# Fitting an antibody to an OsmC family peroxiredoxin

An arginine sits on one helix of this target, an OsmC family peroxiredoxin from Synechococcaceae, offering both a positive charge and a long flank to lean against. Our binder is an antibody Fv, numbered sequentially along each chain. All structures and binding outcomes here are computed, and none has been measured.

Target: MSERTFRFRLRSSHRPPERNTTDLVVEFLSDSGLWEPQQLSLTMPGFRIYLISLLLCQHFYLVANAREKAIPLQEVQADFNVTTSSDWIIASVEGNFGIRLDPGAAPSEDAIAYMQERMKLCPISRNLPETVAKSISLNNLG

Starting design: VH: EVKLQESGPSLVKPSQTLSLTCSVTGDSVKNIALSWIRQFPGNRLEYMGFVTSEEGKRYNPSLKSRISITRDTSKNQYYLDLNSVTTEDTAVYYCANLSLSYWGQGTTVTVSS VL: DIELTQSPATLSVTPGNSVSISCRASQSVSDEDGVNFLFWYQQKSHESPRLLIKYASTLVSGIPSRFSGSGSGTDFTLSINSVETEDLAVYFCQQDRSSPETFGGGTKLEIK

The predicted pose of the binder on its target:
Amino acid sequence: MSERTFRFRLRSSHRPPERNTTDLVVEFLSDSGLWEPQQLSLTMPGFRIYLISLLLCQHFYLVANAREKAIPLQEVQADFNVTTSSDWIIASVEGNFGIRLDPGAAPSEDAIAYMQERMKLCPISRNLPETVAKSISLNNLG
Amino acid sequence: EVKLQESGPSLVKPSQTLSLTCSVTGDSVKNIALSWIRQFPGNRLEYMGFVTSEEGKRYNPSLKSRISITRDTSKNQYYLDLNSVTTEDTAVYYCANLSLSYWGQGTTVTVSS
Amino acid sequence: DIELTQSPATLSVTPGNSVSISCRASQSVSDEDGVNFLFWYQQKSHESPRLLIKYASTLVSGIPSRFSGSGSGTDFTLSINSVETEDLAVYFCQQDRSSPETFGGGTKLEIK
């Protein structure tokens, strides 16, 4: 009694030369334990849209900054977890991103840290109250 | 604490290739995304290029095909090669990390006959 | 290329007074979300540049609070409140919005 948990996962593909986002899928874990693909619509619950927009804001900053720094991004995967009170007050937001690059293109730890810093500039995350526990992690999937 | 140290010739003749080394201590070059920056007489700074991975390199278009940045992980060094130099390439050359939050001391290179 | 124009080229100030240094960009250095990719550096004589301010207004850890930055889009300001003698240096702005990254021409701060 009784935090609520909202779980999303994301996958996207990126191909040369532009590395634009393709095959973007966001899934939500339903109460029945099934991962359901999400399509944004004006009839969706506003809170669902709010959480998806937060995830997509972080993803956009990852992709844009990888492109700017010549990081040869192939794929992004993310686990995105939000907890709220029983009264729907957000308590924590956790974004765990993984990237896959072109074969043999192992990015330096400094480049990973740089991109993670840039993801924190996401304005939707920055507008969350200071009382919200926020984390973003970025890892190379190999 | 990562430290960067530039080294190489202080005098290069016009039309030759300028070759500089950035030696890294305190961490492996595999963990460092590296930038080269130069400072001309009169203080003007020019960003030359960066390396974030073996395939992740970008060079300032003003240097076109004259520039190459490479590395050798066994020696823990990055390298700068600048072809076909002229007196206008006389500058202090710095290596720095990608975010430009820590820099080497710089090395002065004069291009002169 | 985004050109950065700093003004003035030289400032003289009595310790304890405040100064402002302007950096004007030929194109916006803000992204669509209003993040400003504008950075400020201090370079003392015979030293390499030192990063002072990130993203126009974020003070780097360990930099004295008398330094601050402001602005957006194309117009940015570095402010030094209550200048100290150790602040004698050349100050540069730099943009990382668009490749190639570029620097301003520098502003020399002299202490009277």

That arginine is Arg118. The light chain meets it and the target's Tyr61, the heavy chain covers target Ser108 to Ala111, and both reach target Lys69. Each variant is compared with the template, the best design so far.

## Heavy-chain p.Glu55Arg, light-chain p.Asp33Asn/p.Phe37Tyr

Do these replacements strengthen or weaken the predicted complex? They strengthen it, and become part of the template. Light-chain Asn33 keeps the hydrogen bond to target Tyr61, Tyr37 still rests against target Arg118, and heavy-chain Arg55 only grazes the target. Such similar contacts leave the gain unexplained.

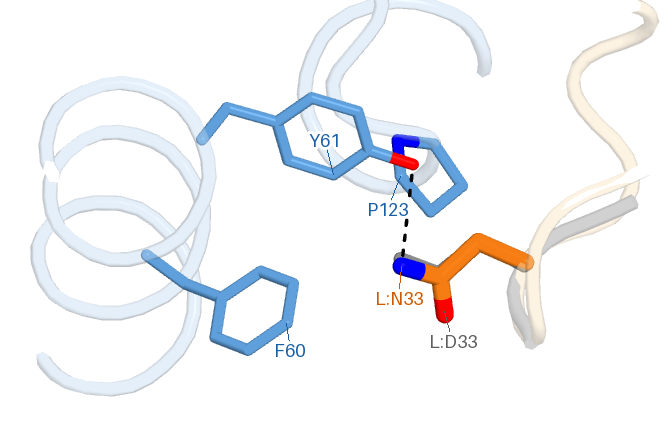
Light-chain p.Asp33Asn beside target Phe60, Tyr61 and Pro123, with the old side chain gray, the new orange and target residues blue. The close-ups each come from a single predicted structure, whose polar contacts are dashed; the text follows the consensus of the predictions, so the two can differ.

## Heavy-chain p.Phe50Asn/p.Gly56Asn, light-chain p.Asp96Gly/p.Ser98Ala

Is this variant expected to bind less well than the template? Yes, far less well, with no reliable placement on the target. Light-chain Asp96 had formed salt bridges with target Lys69 and Arg118, while heavy-chain Phe50 covered target Lys69 and Ala70. Losing either could be costly.

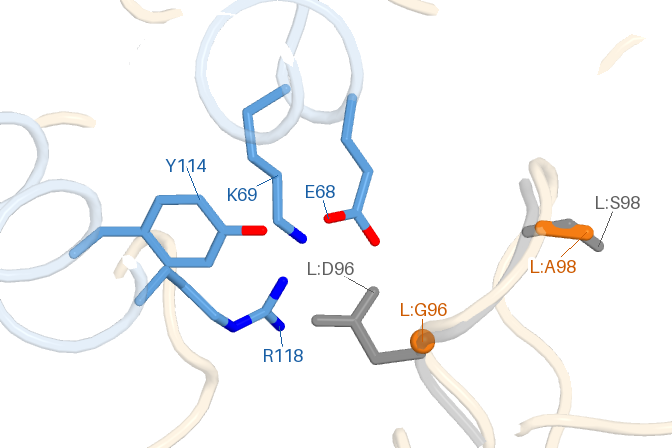
Light-chain p.Asp96Gly/p.Ser98Ala with target Glu68, Lys69, Tyr114 and Arg118.

## Heavy-chain p.Arg58Lys, light-chain p.Tyr37Leu/p.Glu101Tyr

True or false: predicted binding falls below the template's. True. Light-chain Tyr101 trades a salt bridge with target Lys69 for hydrogen bonds. Leu37 still touches target Arg118, but light-chain Tyr55 and Asp96 lose their bonds to that arginine. Heavy-chain Lys58 holds target Glu68's backbone but releases Arg67's.

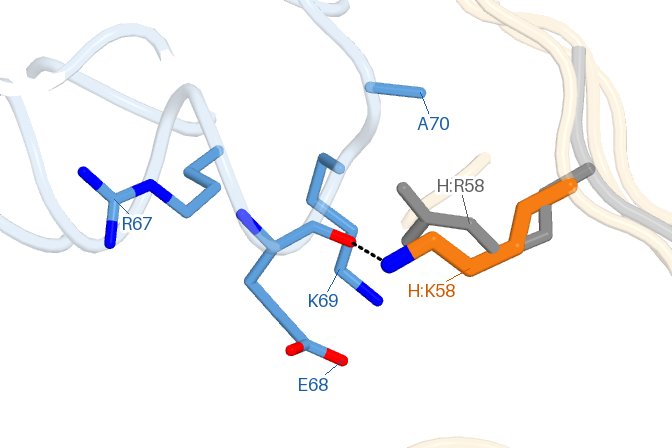
Heavy-chain p.Arg58Lys with target Arg67, Glu68, Lys69 and Ala70.

## Heavy-chain p.Lys30Thr/p.Arg58Lys/p.Asn97Arg, light-chain p.Thr58Glu

What happens to the modelled bound state? It is stabilised, and all four replacements carry forward. Heavy-chain Arg97, in CDR-H3, forms a salt bridge with target Asp110, which asparagine only brushed, a plausible source of the gain. Heavy-chain Lys58 adds packing against target Ala70; the other two make little or no contact.

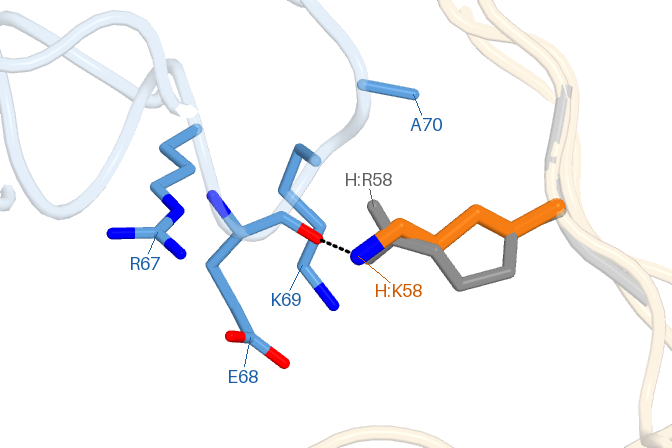
Heavy-chain p.Arg58Lys beside target Arg67 to Ala70.

## Heavy-chain p.Arg55Ile/p.Lys58Arg/p.Arg97Asn, light-chain p.Asn33Asp

Is this variant predicted to be the better binder? No, it is predicted worse. Heavy-chain Ile55 swaps a hydrogen bond to target Pro103's backbone for nonpolar contacts, and the other three replacements restore starting residues. The salt bridge to target Asp110 disappears, consistent with its being useful.

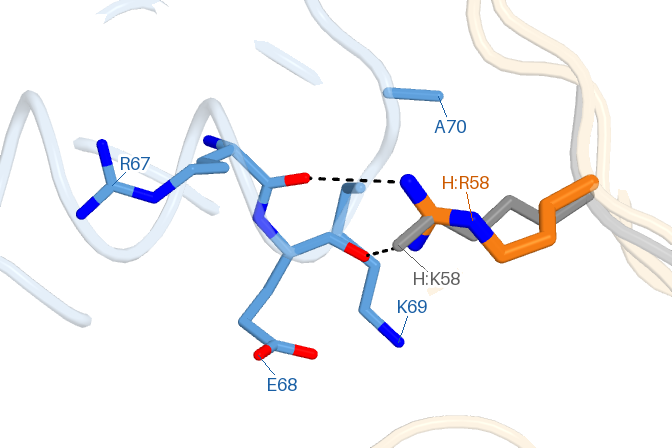
Heavy-chain p.Lys58Arg beside target Arg67 to Ala70.

## Heavy-chain p.Ile32Lys/p.Arg55Phe, light-chain p.Asp96Tyr

Is the computed complex stronger or weaker with these changes? Much weaker, with no dependable pose. Light-chain Tyr96 puts a bulky, neutral ring where a carboxylate paired with target Lys69 and Arg118. That looks a poor match, though the heavy-chain replacements may share the blame.

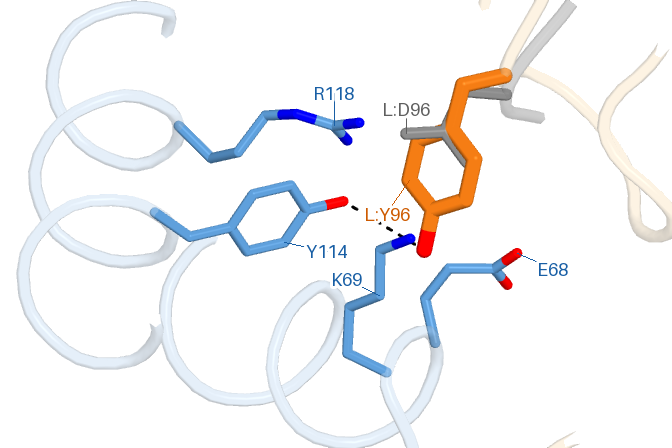
Light-chain p.Asp96Tyr with target Glu68, Lys69, Tyr114 and Arg118.

## Heavy-chain p.Gly56Asn, light-chain p.Tyr37Glu

Does this pair bind less well in the prediction? Yes, by a wide margin. Light-chain Glu37 gains a salt bridge with target Arg118, but gives up ring packing and approaches the like-charged target Glu68. Heavy-chain Asn56 presses against target Ala70 and Pro72, perhaps crowding them, as heavy-chain Thr52 loses a hydrogen bond nearby.

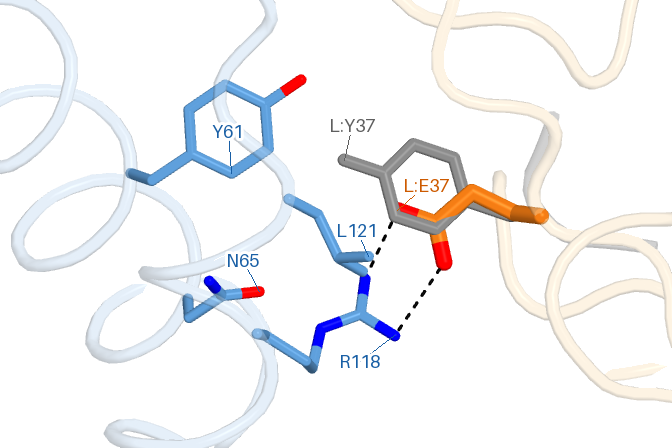
Light-chain p.Tyr37Glu with target Tyr61, Asn65, Arg118 and Leu121.

## Light-chain p.Tyr37Ile/p.Asp96Ala

True or false: the template is expected to outbind this variant. True, and by a lot. Light-chain Ile37 scarcely reaches target Arg118, and Ala96 forfeits both salt bridges. A new bridge from light-chain Asp31 to that arginine apparently cannot compensate.

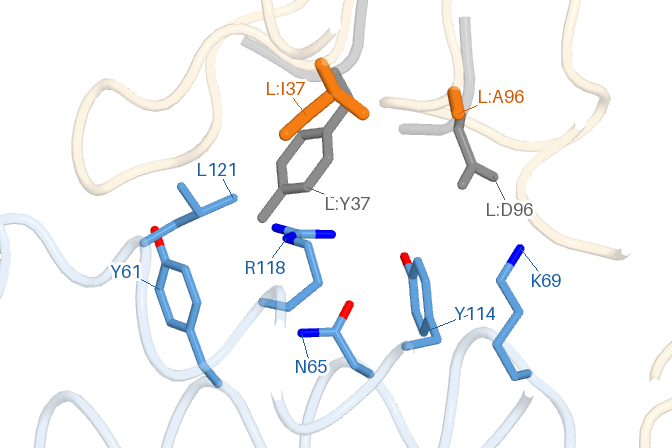
Light-chain p.Tyr37Ile/p.Asp96Ala with target Tyr61, Asn65, Lys69, Tyr114, Arg118 and Leu121.

## Heavy-chain p.Ile32Asp/p.Ala33Gly, light-chain p.Ala56Ser

How does the predicted bound state respond? It is severely destabilised, leaving the pose uncertain. Heavy-chain Ala33 had nestled against target Asp110 and bonded to it through the backbone. Glycine may loosen that fit, while heavy-chain Asp32 adds negative charge beside an acidic patch. Light-chain Ala56 had no steady contact.

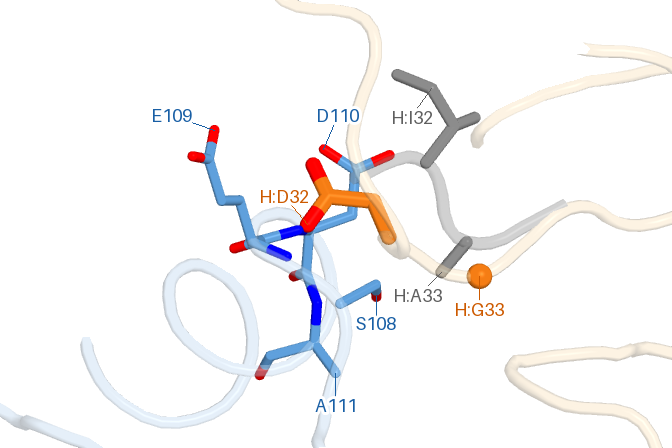
Heavy-chain p.Ile32Asp/p.Ala33Gly, laid onto the template's pose, with target Ser108, Glu109, Asp110 and Ala111.

## Heavy-chain p.Lys57Arg, light-chain p.Tyr55Glu

Does this variant come out as the better predicted binder? No, it comes out worse. Light-chain Tyr55 had hydrogen-bonded to target Glu117 and Arg118; glutamate keeps only the packing against target Leu121. Light-chain Lys54 also loses its salt bridge to target Glu117. Heavy-chain position 57 remains peripheral, making the tyrosine the likelier loss.

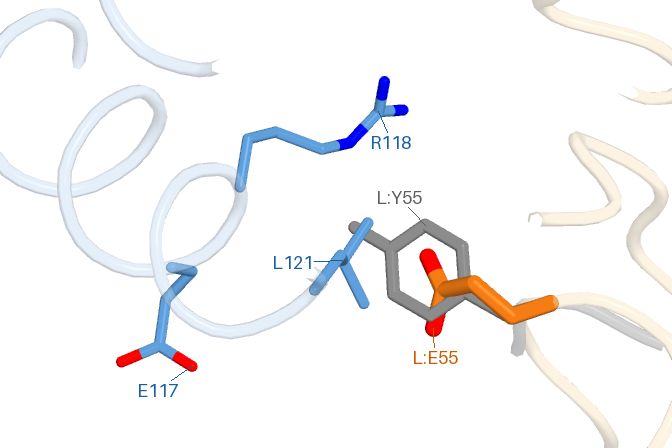
Light-chain p.Tyr55Glu with target Glu117, Arg118 and Leu121.

## Heavy-chain p.Ser53Gly/p.Glu54Asp, light-chain p.Tyr37Trp

Do these replacements tighten or loosen the modelled complex? They loosen it. Light-chain Trp37 spreads across target Tyr61, Arg118 and Leu121, and heavy-chain Asp54 gains a backbone bond to target Ala106. However, the light chain loses hydrogen bonds from Asn33 to target Tyr61 and Tyr55 to target Glu117. The larger ring may displace its neighbours.

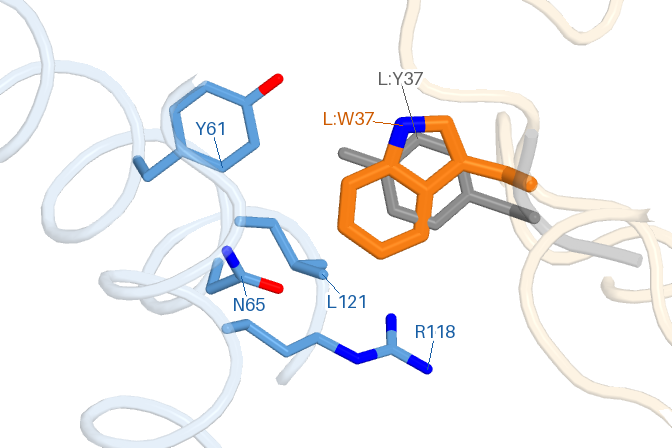
Light-chain p.Tyr37Trp with target Tyr61, Asn65, Arg118 and Leu121.

## Heavy-chain p.Ile32Tyr, light-chain p.Glu101Asn

Should we expect weaker binding than the template's? Yes. Heavy-chain Tyr32 settles against target Asp110, but neighbouring Asn31 loses its backbone bond there. Neutral light-chain Asn101 gives up the salt bridge to target Lys69, suggesting that the charge matters.

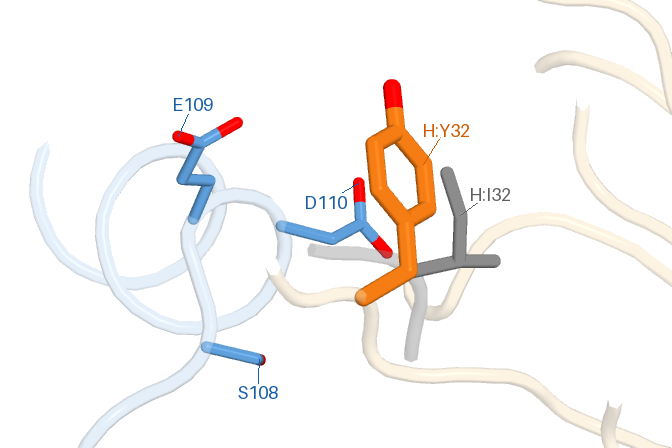
Heavy-chain p.Ile32Tyr with target Ser108, Glu109 and Asp110.

## Heavy-chain p.Phe50Leu/p.Leu98Ile

True or false: this variant no longer matches the template's predicted binding. False in any sense of falling short: it binds better in the model and becomes the template. Heavy-chain Ile98 keeps contact with target Lys69 and Tyr114 and adds Asp110. Leu50 still covers target Lys69 but leaves Ala70. Better hydrophobic fit may outweigh the hydrogen bonds that heavy-chain Thr52 loses.

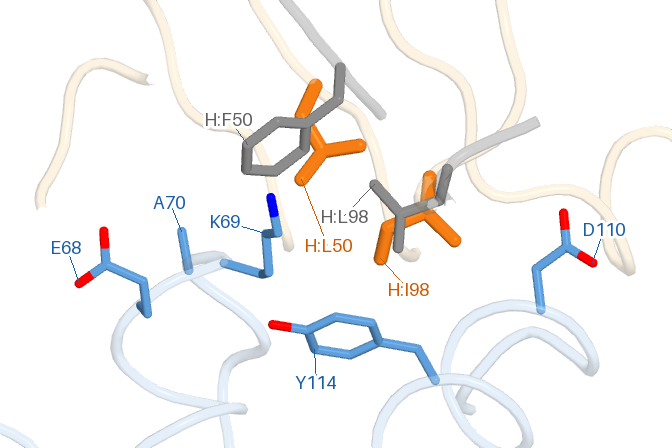
Heavy-chain p.Phe50Leu/p.Leu98Ile with target Glu68, Lys69, Ala70, Asp110 and Tyr114.

## Heavy-chain p.Asn31Lys/p.Ile32Thr/p.Ile98Lys, light-chain p.Tyr55Asn

What is the effect on the computed bound state? It is greatly destabilised, and no trustworthy pose emerges. Heavy-chain Lys98 would bring positive charge beside target Lys69, where isoleucine packed, and light-chain Asn55 is probably too short to replace tyrosine's contacts. Their shares cannot be separated from the CDR-H1 changes.

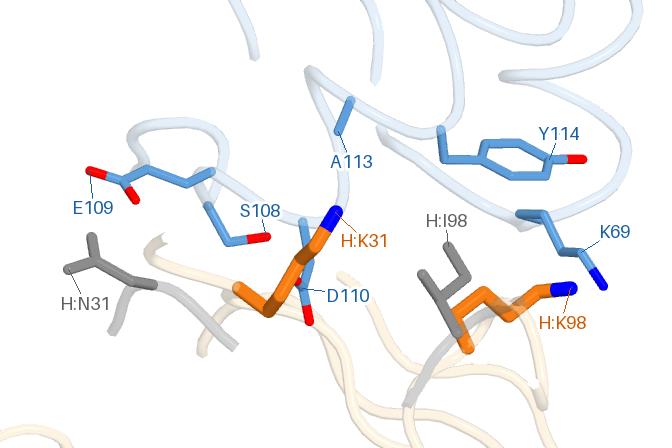
Heavy-chain p.Asn31Lys/p.Ile98Lys, laid onto the template's pose, with target Lys69, Ser108, Glu109, Asp110, Ala113 and Tyr114.

## What the target wants

The best design carries heavy-chain p.Lys30Thr/p.Phe50Leu/p.Glu55Arg/p.Arg58Lys/p.Asn97Arg/p.Leu98Ile and light-chain p.Asp33Asn/p.Phe37Tyr/p.Thr58Glu. It is predicted to bind far better than the start, with a confidently modelled interface.

Final design: VH: EVKLQESGPSLVKPSQTLSLTCSVTGDSVTNIALSWIRQFPGNRLEYMGLVTSERGKKYNPSLKSRISITRDTSKNQYYLDLNSVTTEDTAVYYCARISLSYWGQGTTVTVSS VL: DIELTQSPATLSVTPGNSVSISCRASQSVSDENGVNYLFWYQQKSHESPRLLIKYASELVSGIPSRFSGSGSGTDFTLSINSVETEDLAVYFCQQDRSSPETFGGGTKLEIK

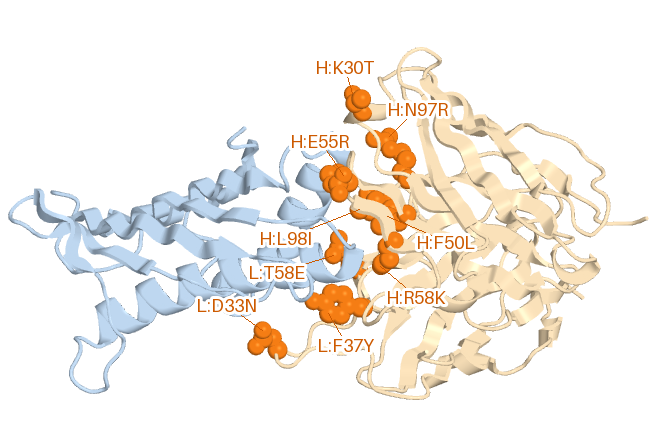
The final complex, target pale blue and binder pale orange, with side chains that differ from the start as orange spheres.

No replacement is tested alone, so the lessons are inferences. The predictions favor light-chain carboxylates: Asp96 for target Lys69 and Arg118, and Glu101 for Lys69. They favor tyrosines at light-chain 37 and 55 against target Arg118, and hydrogen-bonding partners for target Tyr61 at light-chain 31 and 33. On the heavy chain, they favor Arg97 opposite target Asp110, hydrophobic side chains at 50 and 98 against target Lys69, and a CDR-H1 backbone that bonds to target Glu109 and Asp110.

They argue against neutralising light-chain Asp96 or Glu101, putting an aliphatic, acidic or oversized side chain at light-chain 37, and disturbing heavy-chain Ile32 or Gly56, even though those two hardly touch the target.